A protein surface that mixes charged side chains with aromatic rings and prolines poses an awkward problem: a binder must cover the nonpolar parts while compensating every polar group it strips of water. Here the surface belongs to a DUF2314 domain-containing protein from Cellvibrionales, and the binder is an antibody Fv.

Target: MWDDPVLTNIEEHFWENRNGEVEQQKNPETFDIPSKEIRINLKRGQAAKLAFDIQTQDEDGSVQVSGERMWVIVLKKTKGHFLGILDNEPGCIEPGSGYLETGCKLWFKPEHVIGIDNPPMDYLTSSYPNEFST

Starting Fv: VH: QVQLVQSGAEVKKPGASVKVSCKASGYNFTIYNIVWVRQAPGQGLEWMGDLNNYNGETFYSENFKGRVTMTRDTSTSTVYMELSSLRSEDTAVYYCARVGWLNHPADHWGQGTLVTVSS VL: DIQMTQSPSSLSASVGDRVTITCQASQDIDNEFSWYQQKPGKAPKLLIYYARELQDGVPSRFSGSGSGQDYTLTISSLQPEDFATYYCLQHSGKPWTFGQGTKLEIK

Modelled complex:
């Protein structure tokens, strides 16, 4: 079954990923990201760090956007996009609110990747048994 | 359980070198990196550098570059930090610590090794 | 280098008090930030990672908050065993840098 990647935008989904290449260009001395070759070659089971802009509403009804850098476990690559599972709990969102939480799936592109890590298989199988099995 | 056991205290003269060992147990040594942090008497914590236990790659603080060498022996699950050209201001407790993955910084620490540099 | 300004440098409080300690980074570090506790003669102990995540085995009276450049450690009800020095750490960029520490004394 073919999946059609769908990126979020803050107007419709209340969160989006920052373009890390753009952020590096803006702040080259303080914002460093993995090389493009490394980012395009992410594999299933690796983790990508992404920068999230998350829209929330304060108690007085005012809207604000908060930044969070969170990890996403890579599941697959198709049509130049990665599908992954969010491996962090967003700090600015009430748990169970429904629009962004640990374990949800999301699409991202290589330009969104600002860091890479390799969690061990034992962690992956215990945390996401429906996606990783022995 | 995760343990990092360091070698014992050392007394050195200025100009000498010291090599501190840190033996790891209770986890898969090669998939966790090691950082070294020191603490001079009555002072705060100072990061010295890190070592990738899988491939041996290092990154040293500029304050110690040229004087510090970090190595590992995967067969004994042991890392080493060697500091050369010792000065009196190098008197400190030297810690090794394990670096976790996915935003986990130094999560388990050795007991510390006091190095005293005096004439 | 990223500078970490920790305050206060020391404070005295009574058992049961709510205590806050702050760190300010010289640039955005986007939650790549941790809190450590150190007791005399002991190695530091990780309390909070990713700015707000409680390390396993750490009592729930400890909490972390903040984002960007400004981070706070809170102890909601101070206990006698919380007498220690507390350090913040940024690990967003190398060199990793610690705050200078906050010595917490129990009245």
């Amino acid at each position: 079954m073919w999946d059609d990647p769908v990126l979020t935008n803050i107007e419709e989904h209340f969160w989006e990923n920052r373009n890390g290449e753009v952020e590096q260009q803006k702040n080259p001395e303080t914002f460093d990201i993995p090389s493009k070759e490394i980012r395009i070659n992410l594999k299933r089971g690796q983790a990508a760090k992404l920068a999230f802009d998350i829209q929330t509403q304060d108690e007085d009804g005012s809207v604000q956007v908060s930044g969070e850098r969170m990890w996403v476990i890579v599941l697959k690559k198709t049509k130049g996009h990665f599908l992954g599972i969010l491996d962090n709990e967003p700090g600015c969102i009430e748990p169970g609110s429904g629009y962004l939480e640990t374990g949800c799936k999301l699409w991202f592109k290589p330009e969104h990747v600002i860091g890479i890590d390799n969690p061990p298989m034992d962690y992956l199988t215990s945390s996401y048994p429906n996606e990783f099995s022995t | 359980q995760v343990q990092l056991v360091q070698s014992g205290a050392e007394v050195k003269k200025p100009g000498a070198s010291v090599k501190v060992s840190c033996k790891a147990s209770g986890y898969n040594f090669t998939i966790y990196n090691i950082v070294w942090v020191r603490q001079a008497p009555g002072q705060g914590l100072e990061w010295m550098g890190d070592l990738n236990n899988y491939n041996g790659e290092t990154f040293y603080s500029e304050n110690f570059k040229g004087r510090v060498t970090m190595t590992r022996d995967t067969s004994t699950s042991t890392v080493y930090m060697e500091l050369s050209s010792l000065r009196s201001e190098d008197t400190a407790v030297y810690y090794c610590a394990r670096v976790g993955w996915l935003n986990h910084p130094a999560d388990h620490w050795g007991q510390g090794t006091l190095v005293t540099v005096s004439s | 280098d990223i500078q970490m300004t920790q305050s206060p440098s020391s404070l005295s409080a009574s058992v049961g008090d709510r205590v806050t300690i702050t760190c300010q980074a010289s640039q955005d570090i986007d939650n790549e930030f941790s809190w450590y506790q150190q007791k005399p003669g002991k190695a530091p102990k990780l309390l909070i990672y990713y700015a707000r995540e409680l390390q396993d085995g750490v009592p729930s009276r400890f909490s972390g908050s903040g984002s960007g450049q400004d981070y706070t450690l809170t102890i909601s009800s101070l206990q006698p065993e919380d007498f220690a020095t507390y350090y913040c750490l940024q690990h967003s960029g190398k060199p990793w840098t610690f705050g200078q520490g906050t010595k917490l004394e129990i009245k």

All structures and outcomes here are computed, and none is confirmed by experiment. Antibody residues are marked VH or VL and numbered sequentially along each chain; unmarked residues are the target's.

We begin with VH Trp101→Pro + VH His104→Arg in CDR-H3, where the starting Fv has no reliable placement from which to read contacts. With both in place, the target is predicted to be engaged far better, and this variant becomes the incumbent. VH Pro101 rests against Tyr123, while VH Arg104 forms a salt bridge with Asp87 and hydrogen-bonds to its backbone and to Tyr123. The arginine may anchor a loop that the proline stiffens, but their contributions cannot be separated.

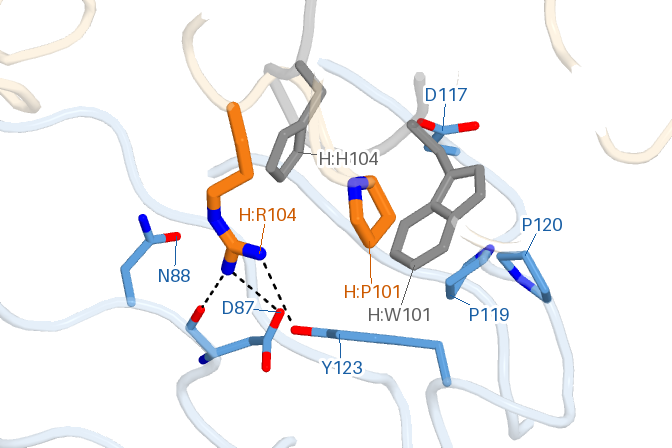
VH Trp101→Pro + VH His104→Arg near Asp87 and Tyr123, with old side chains gray, new ones orange and target residues blue. Here and below, any dashes link polar atoms that lie close in one sampled model; the description keeps to bonds found in a majority of the models.

Next, VL Ile29→Asp changes a CDR-L1 residue that only grazes Arg69. So mutated, the Fv is expected to bind far less strongly than the incumbent. The aspartate finds no lasting partner, and contacts shift in both chains, with VH Tyr54 leaving Pro120. The isoleucine probably supports the loop from within.

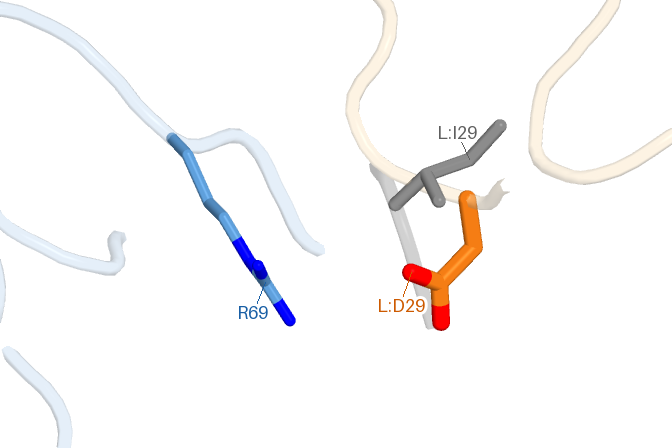
VL Ile29→Asp beside Arg69.

VH Arg104→Leu + VL Glu32→Asp replaces the arginine holding Asp87 and Tyr123, and a glutamate that pairs with Lys49 and touches Arg69. Predicted affinity is far lower than the incumbent's. No dependable complex emerges; lost polar bonds, the acid's shorter reach, or both could be responsible.

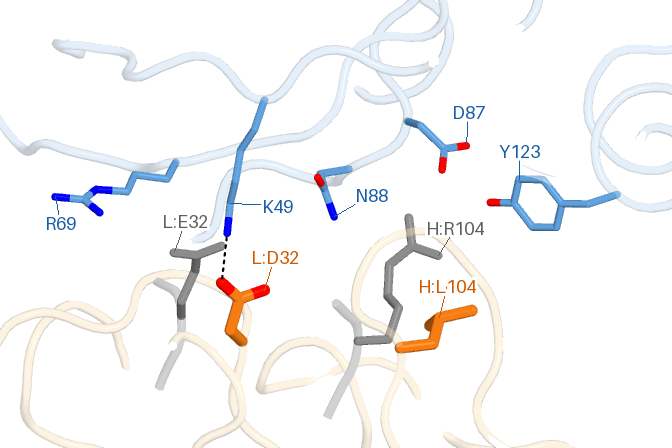
VH Arg104→Leu + VL Glu32→Asp with Lys49, Arg69, Asp87 and Tyr123.

In CDR-L3, VL Ser92→Asn alters a hydrogen-bond partner of Arg69. With asparagine introduced, computed affinity falls sharply. The Fv cannot be placed with confidence, perhaps because the amide will not fit where a small hydroxyl does.

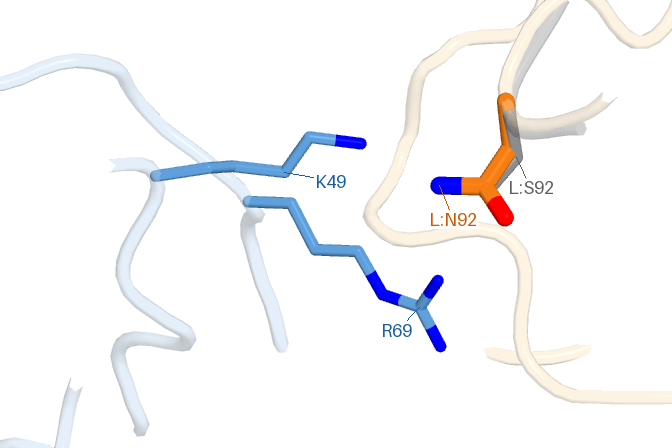
VL Ser92→Asn, laid onto the incumbent's pose, near Lys49 and Arg69.

VH Tyr54→Gly removes a CDR-H2 ring that lies against Pro120. With glycine there, the modelled Fv engages the target less well than the incumbent. The position loses steady contact, VH Leu102 leaves Ala47, and VL Asn31 releases Glu68 and Arg69. Aromatic rings pack well against proline, and this one may steady the whole Fv.

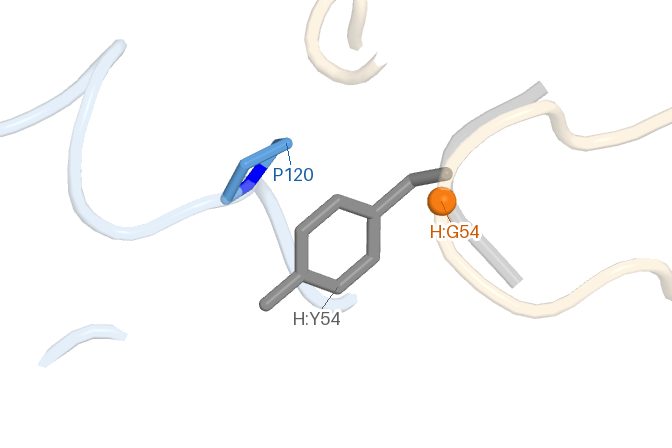
VH Tyr54→Gly beside Pro120.

The next round is VH Ile31→Val + VL Asp30→Gln. The isoleucine touches Asp122 and Tyr123; the aspartate forms salt bridges with Arg18 and Arg69 and lies along Gly67 to Arg69. Thus changed, the antibody is predicted to bind much more weakly. It has no settled orientation. I suspect the missing charge, although the smaller valine may also matter.

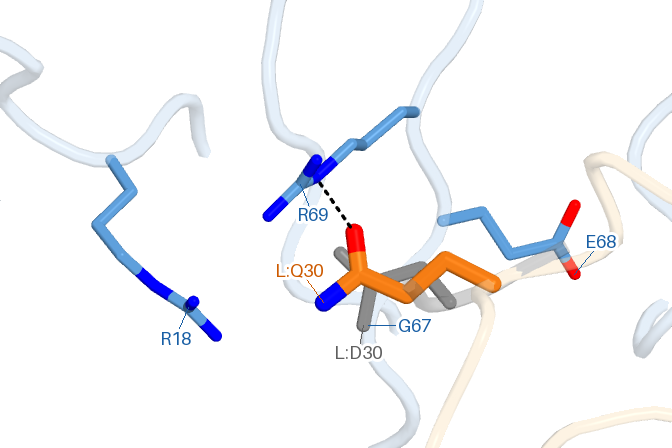
VL Asp30→Gln among Arg18, Gly67, Glu68 and Arg69.

VH Ile31→Leu + VH Leu102→Trp changes that same isoleucine and a leucine nestled among Ala47, Trp71, Asp87, Asp117 and Pro119, its backbone hydrogen-bonded to Trp71. Against the incumbent, expected affinity is far lower. There is no trustworthy geometry to inspect. Tryptophan could overfill the hollow, but neither mutation is tested alone.

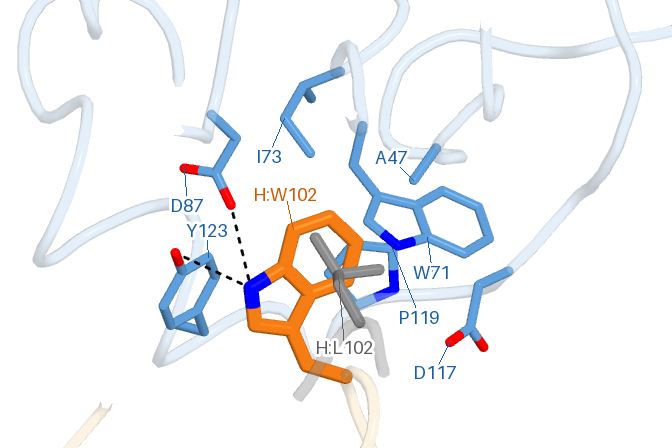
VH Leu102→Trp among Ala47, Trp71, Asp87, Asp117 and Pro119.

In CDR-L2, VL Arg52→Lys swaps a side chain leaning on Gly91 and Cys92. With lysine introduced, predicted affinity holds about steady, and the incumbent stays. Lysine merely brushes those residues, suggesting that this packing contributes little.

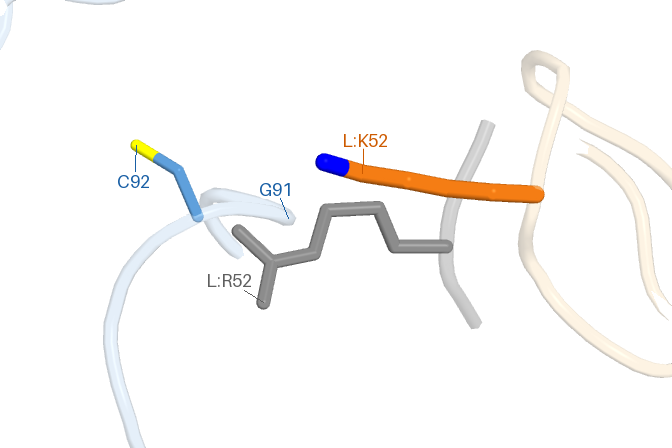
VL Arg52→Lys beside Gly91 and Cys92.

VL Asp28→Trp replaces a residue whose backbone hydrogen-bonds to Arg69. With tryptophan in place, modelled engagement is better, and the mutation is carried forward. The backbone bond persists and the ring gains no steady partner, so the contacts do not explain the improvement.

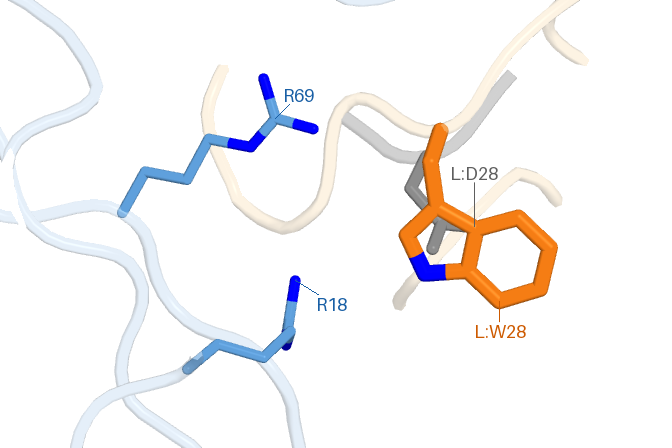
VL Asp28→Trp near Arg18 and Arg69.

VH Tyr54→Phe + VL Asp30→Arg takes the hydroxyl off the ring at Pro120 and reverses the charge paired with Arg18 and Arg69. This Fv is expected to bind far less strongly than the new incumbent. It cannot be docked convincingly. Repulsion among arginines is plausible, though the hydroxyl's share is unknown.

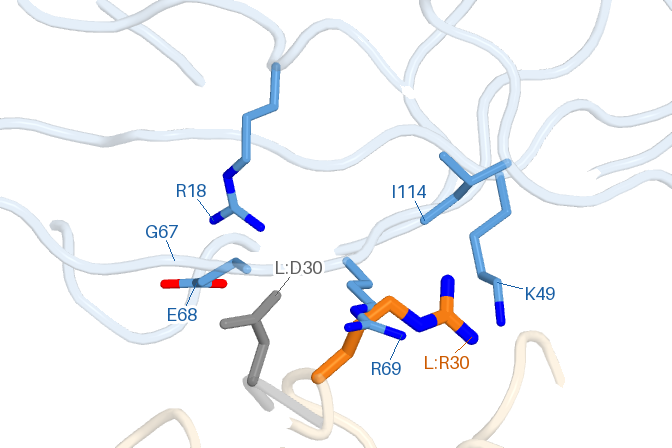
VL Asp30→Arg, laid onto the incumbent's pose, near Arg18, Lys49 and Arg69.

VL Glu32→Tyr exchanges an acid that now forms salt bridges with both Lys49 and Arg69. Computed affinity is lower than the incumbent's. Tyrosine hydrogen-bonds to Asn88 and the Arg69 backbone, while CDR-H3 contacts with Trp71 rearrange. These neutral bonds apparently cannot repay the lost charge pairing.

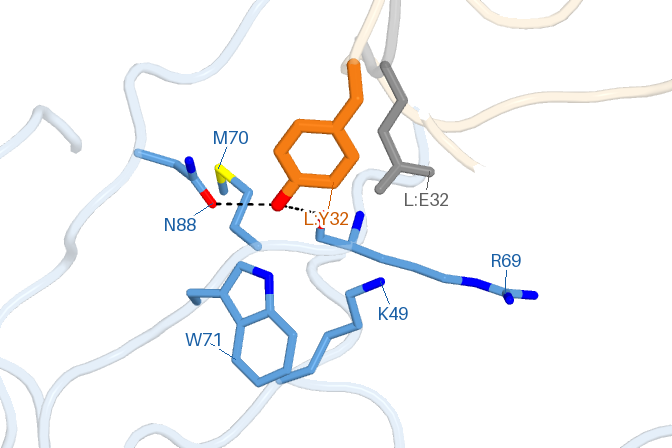
VL Glu32→Tyr near Lys49, Arg69 and Asn88, with the incumbent laid onto the new pose.

VL Glu53→Lys reverses the charge of a residue that scarcely reaches Gly91. With this change, predicted affinity rises, and the variant becomes the incumbent. Lysine lies against Glu89 and Gly91, forms a salt bridge with Glu89, and hydrogen-bonds to the backbones of Pro90 and Ile93. An amine suits this acid and these carbonyls, which seems to outweigh a lost salt bridge between VL Arg52 and Glu68.

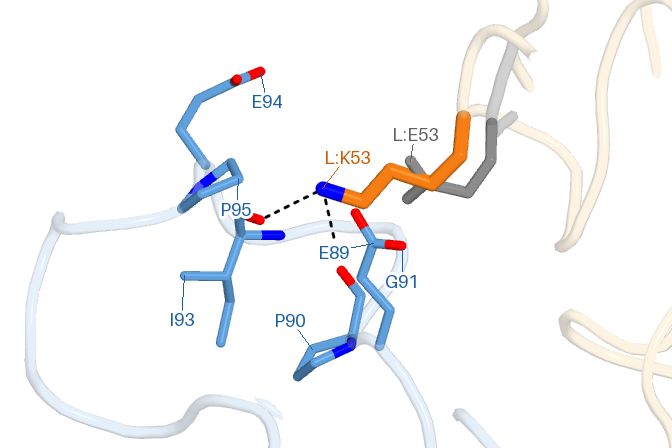
VL Glu53→Lys with Glu89, Pro90, Gly91 and Ile93.

VH Pro101→Leu revisits the residue resting on Tyr123. With leucine in place, the target is predicted to be engaged about equally well, so proline stays. Leucine reaches Pro120 as well as Tyr123, but VH Leu102 loses Pro119, possibly an even trade. Proline's rigidity appears dispensable.

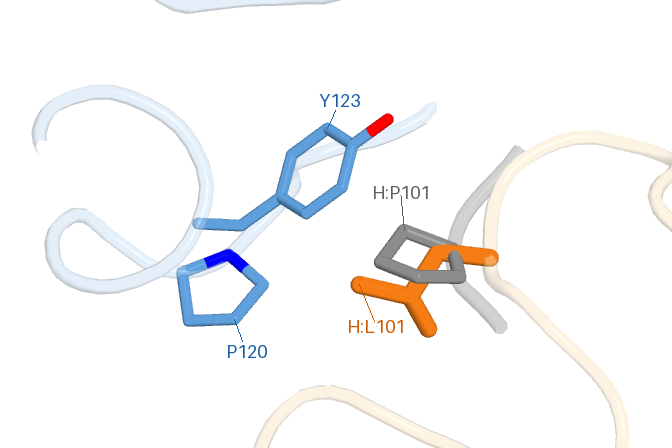
VH Pro101→Leu beside Pro120 and Tyr123.

VH Leu102→Val + VL Arg52→Leu shortens the leucine in the Trp71 hollow, which now also touches Ile73 and bonds through its backbone to Asn88. It also removes an arginine that hydrogen-bonds to Ser66 and meets Gly91 and Cys92. So altered, the Fv is expected to bind less strongly, and the incumbent stands. Valine retains packing only with Trp71 and Pro119, its backbone bonding to Asp117, while VL Leu52 keeps just Gly91. An underfilled hollow is a likely cost, though either mutation could contribute.

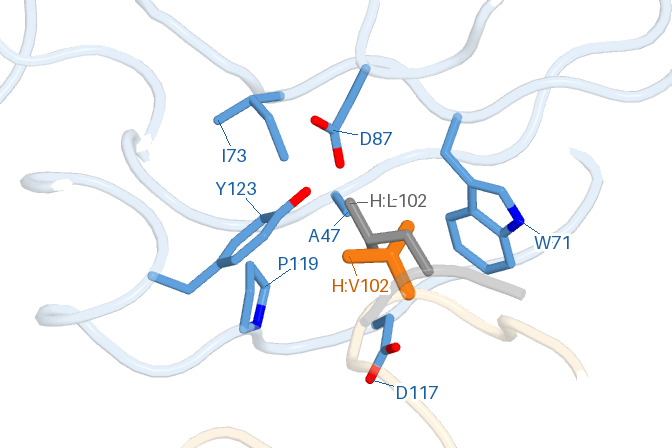
VH Leu102→Val among Ala47, Trp71, Ile73, Asp117 and Pro119.

The best of the series, predicted to bind far better than the start, carries VH Trp101→Pro + VH His104→Arg + VL Asp28→Trp + VL Glu53→Lys.

Its sequence: VH: QVQLVQSGAEVKKPGASVKVSCKASGYNFTIYNIVWVRQAPGQGLEWMGDLNNYNGETFYSENFKGRVTMTRDTSTSTVYMELSSLRSEDTAVYYCARVGPLNRPADHWGQGTLVTVSS VL: DIQMTQSPSSLSASVGDRVTITCQASQWIDNEFSWYQQKPGKAPKLLIYYARKLQDGVPSRFSGSGSGQDYTLTISSLQPEDFATYYCLQHSGKPWTFGQGTKLEIK

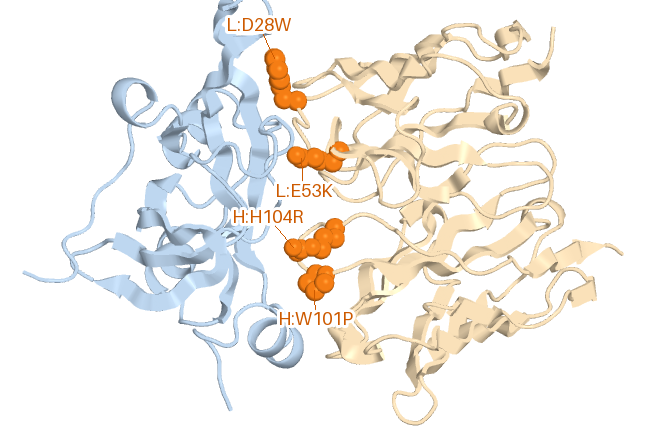
The whole complex, target pale blue and Fv pale orange, with side chains that differ from the start as orange spheres.

For this target, the predictions favor matching charge patch by patch: acids at VL 30 and VL 32 facing Arg18, Lys49 and Arg69, lysine at VL 53 for Glu89, and arginine at VH 104 for Asp87. The nonpolar surface is best served by leucine at VH 102 beside Trp71, tyrosine at VH 54 against Pro120, and isoleucine at VH 31 with proline or leucine at VH 101 around Tyr123. The preferences at VL 30, VH 31, VH 102 and VH 104 rest on paired mutations and are less certain.

Tryptophan is favored over aspartate at VL 28 for unclear reasons, and VL 52 accepts arginine or lysine. The predictions argue against neutralizing or reversing the acids at VL 30 and VL 32, resizing VH Leu102, or stripping the ring from VH 54. They also favor keeping VL Ile29 and VL Ser92, where a buried-looking or lightly engaged residue is easy to underrate: each makes little contact with the target, yet the single mutation tried at each carries a large predicted cost.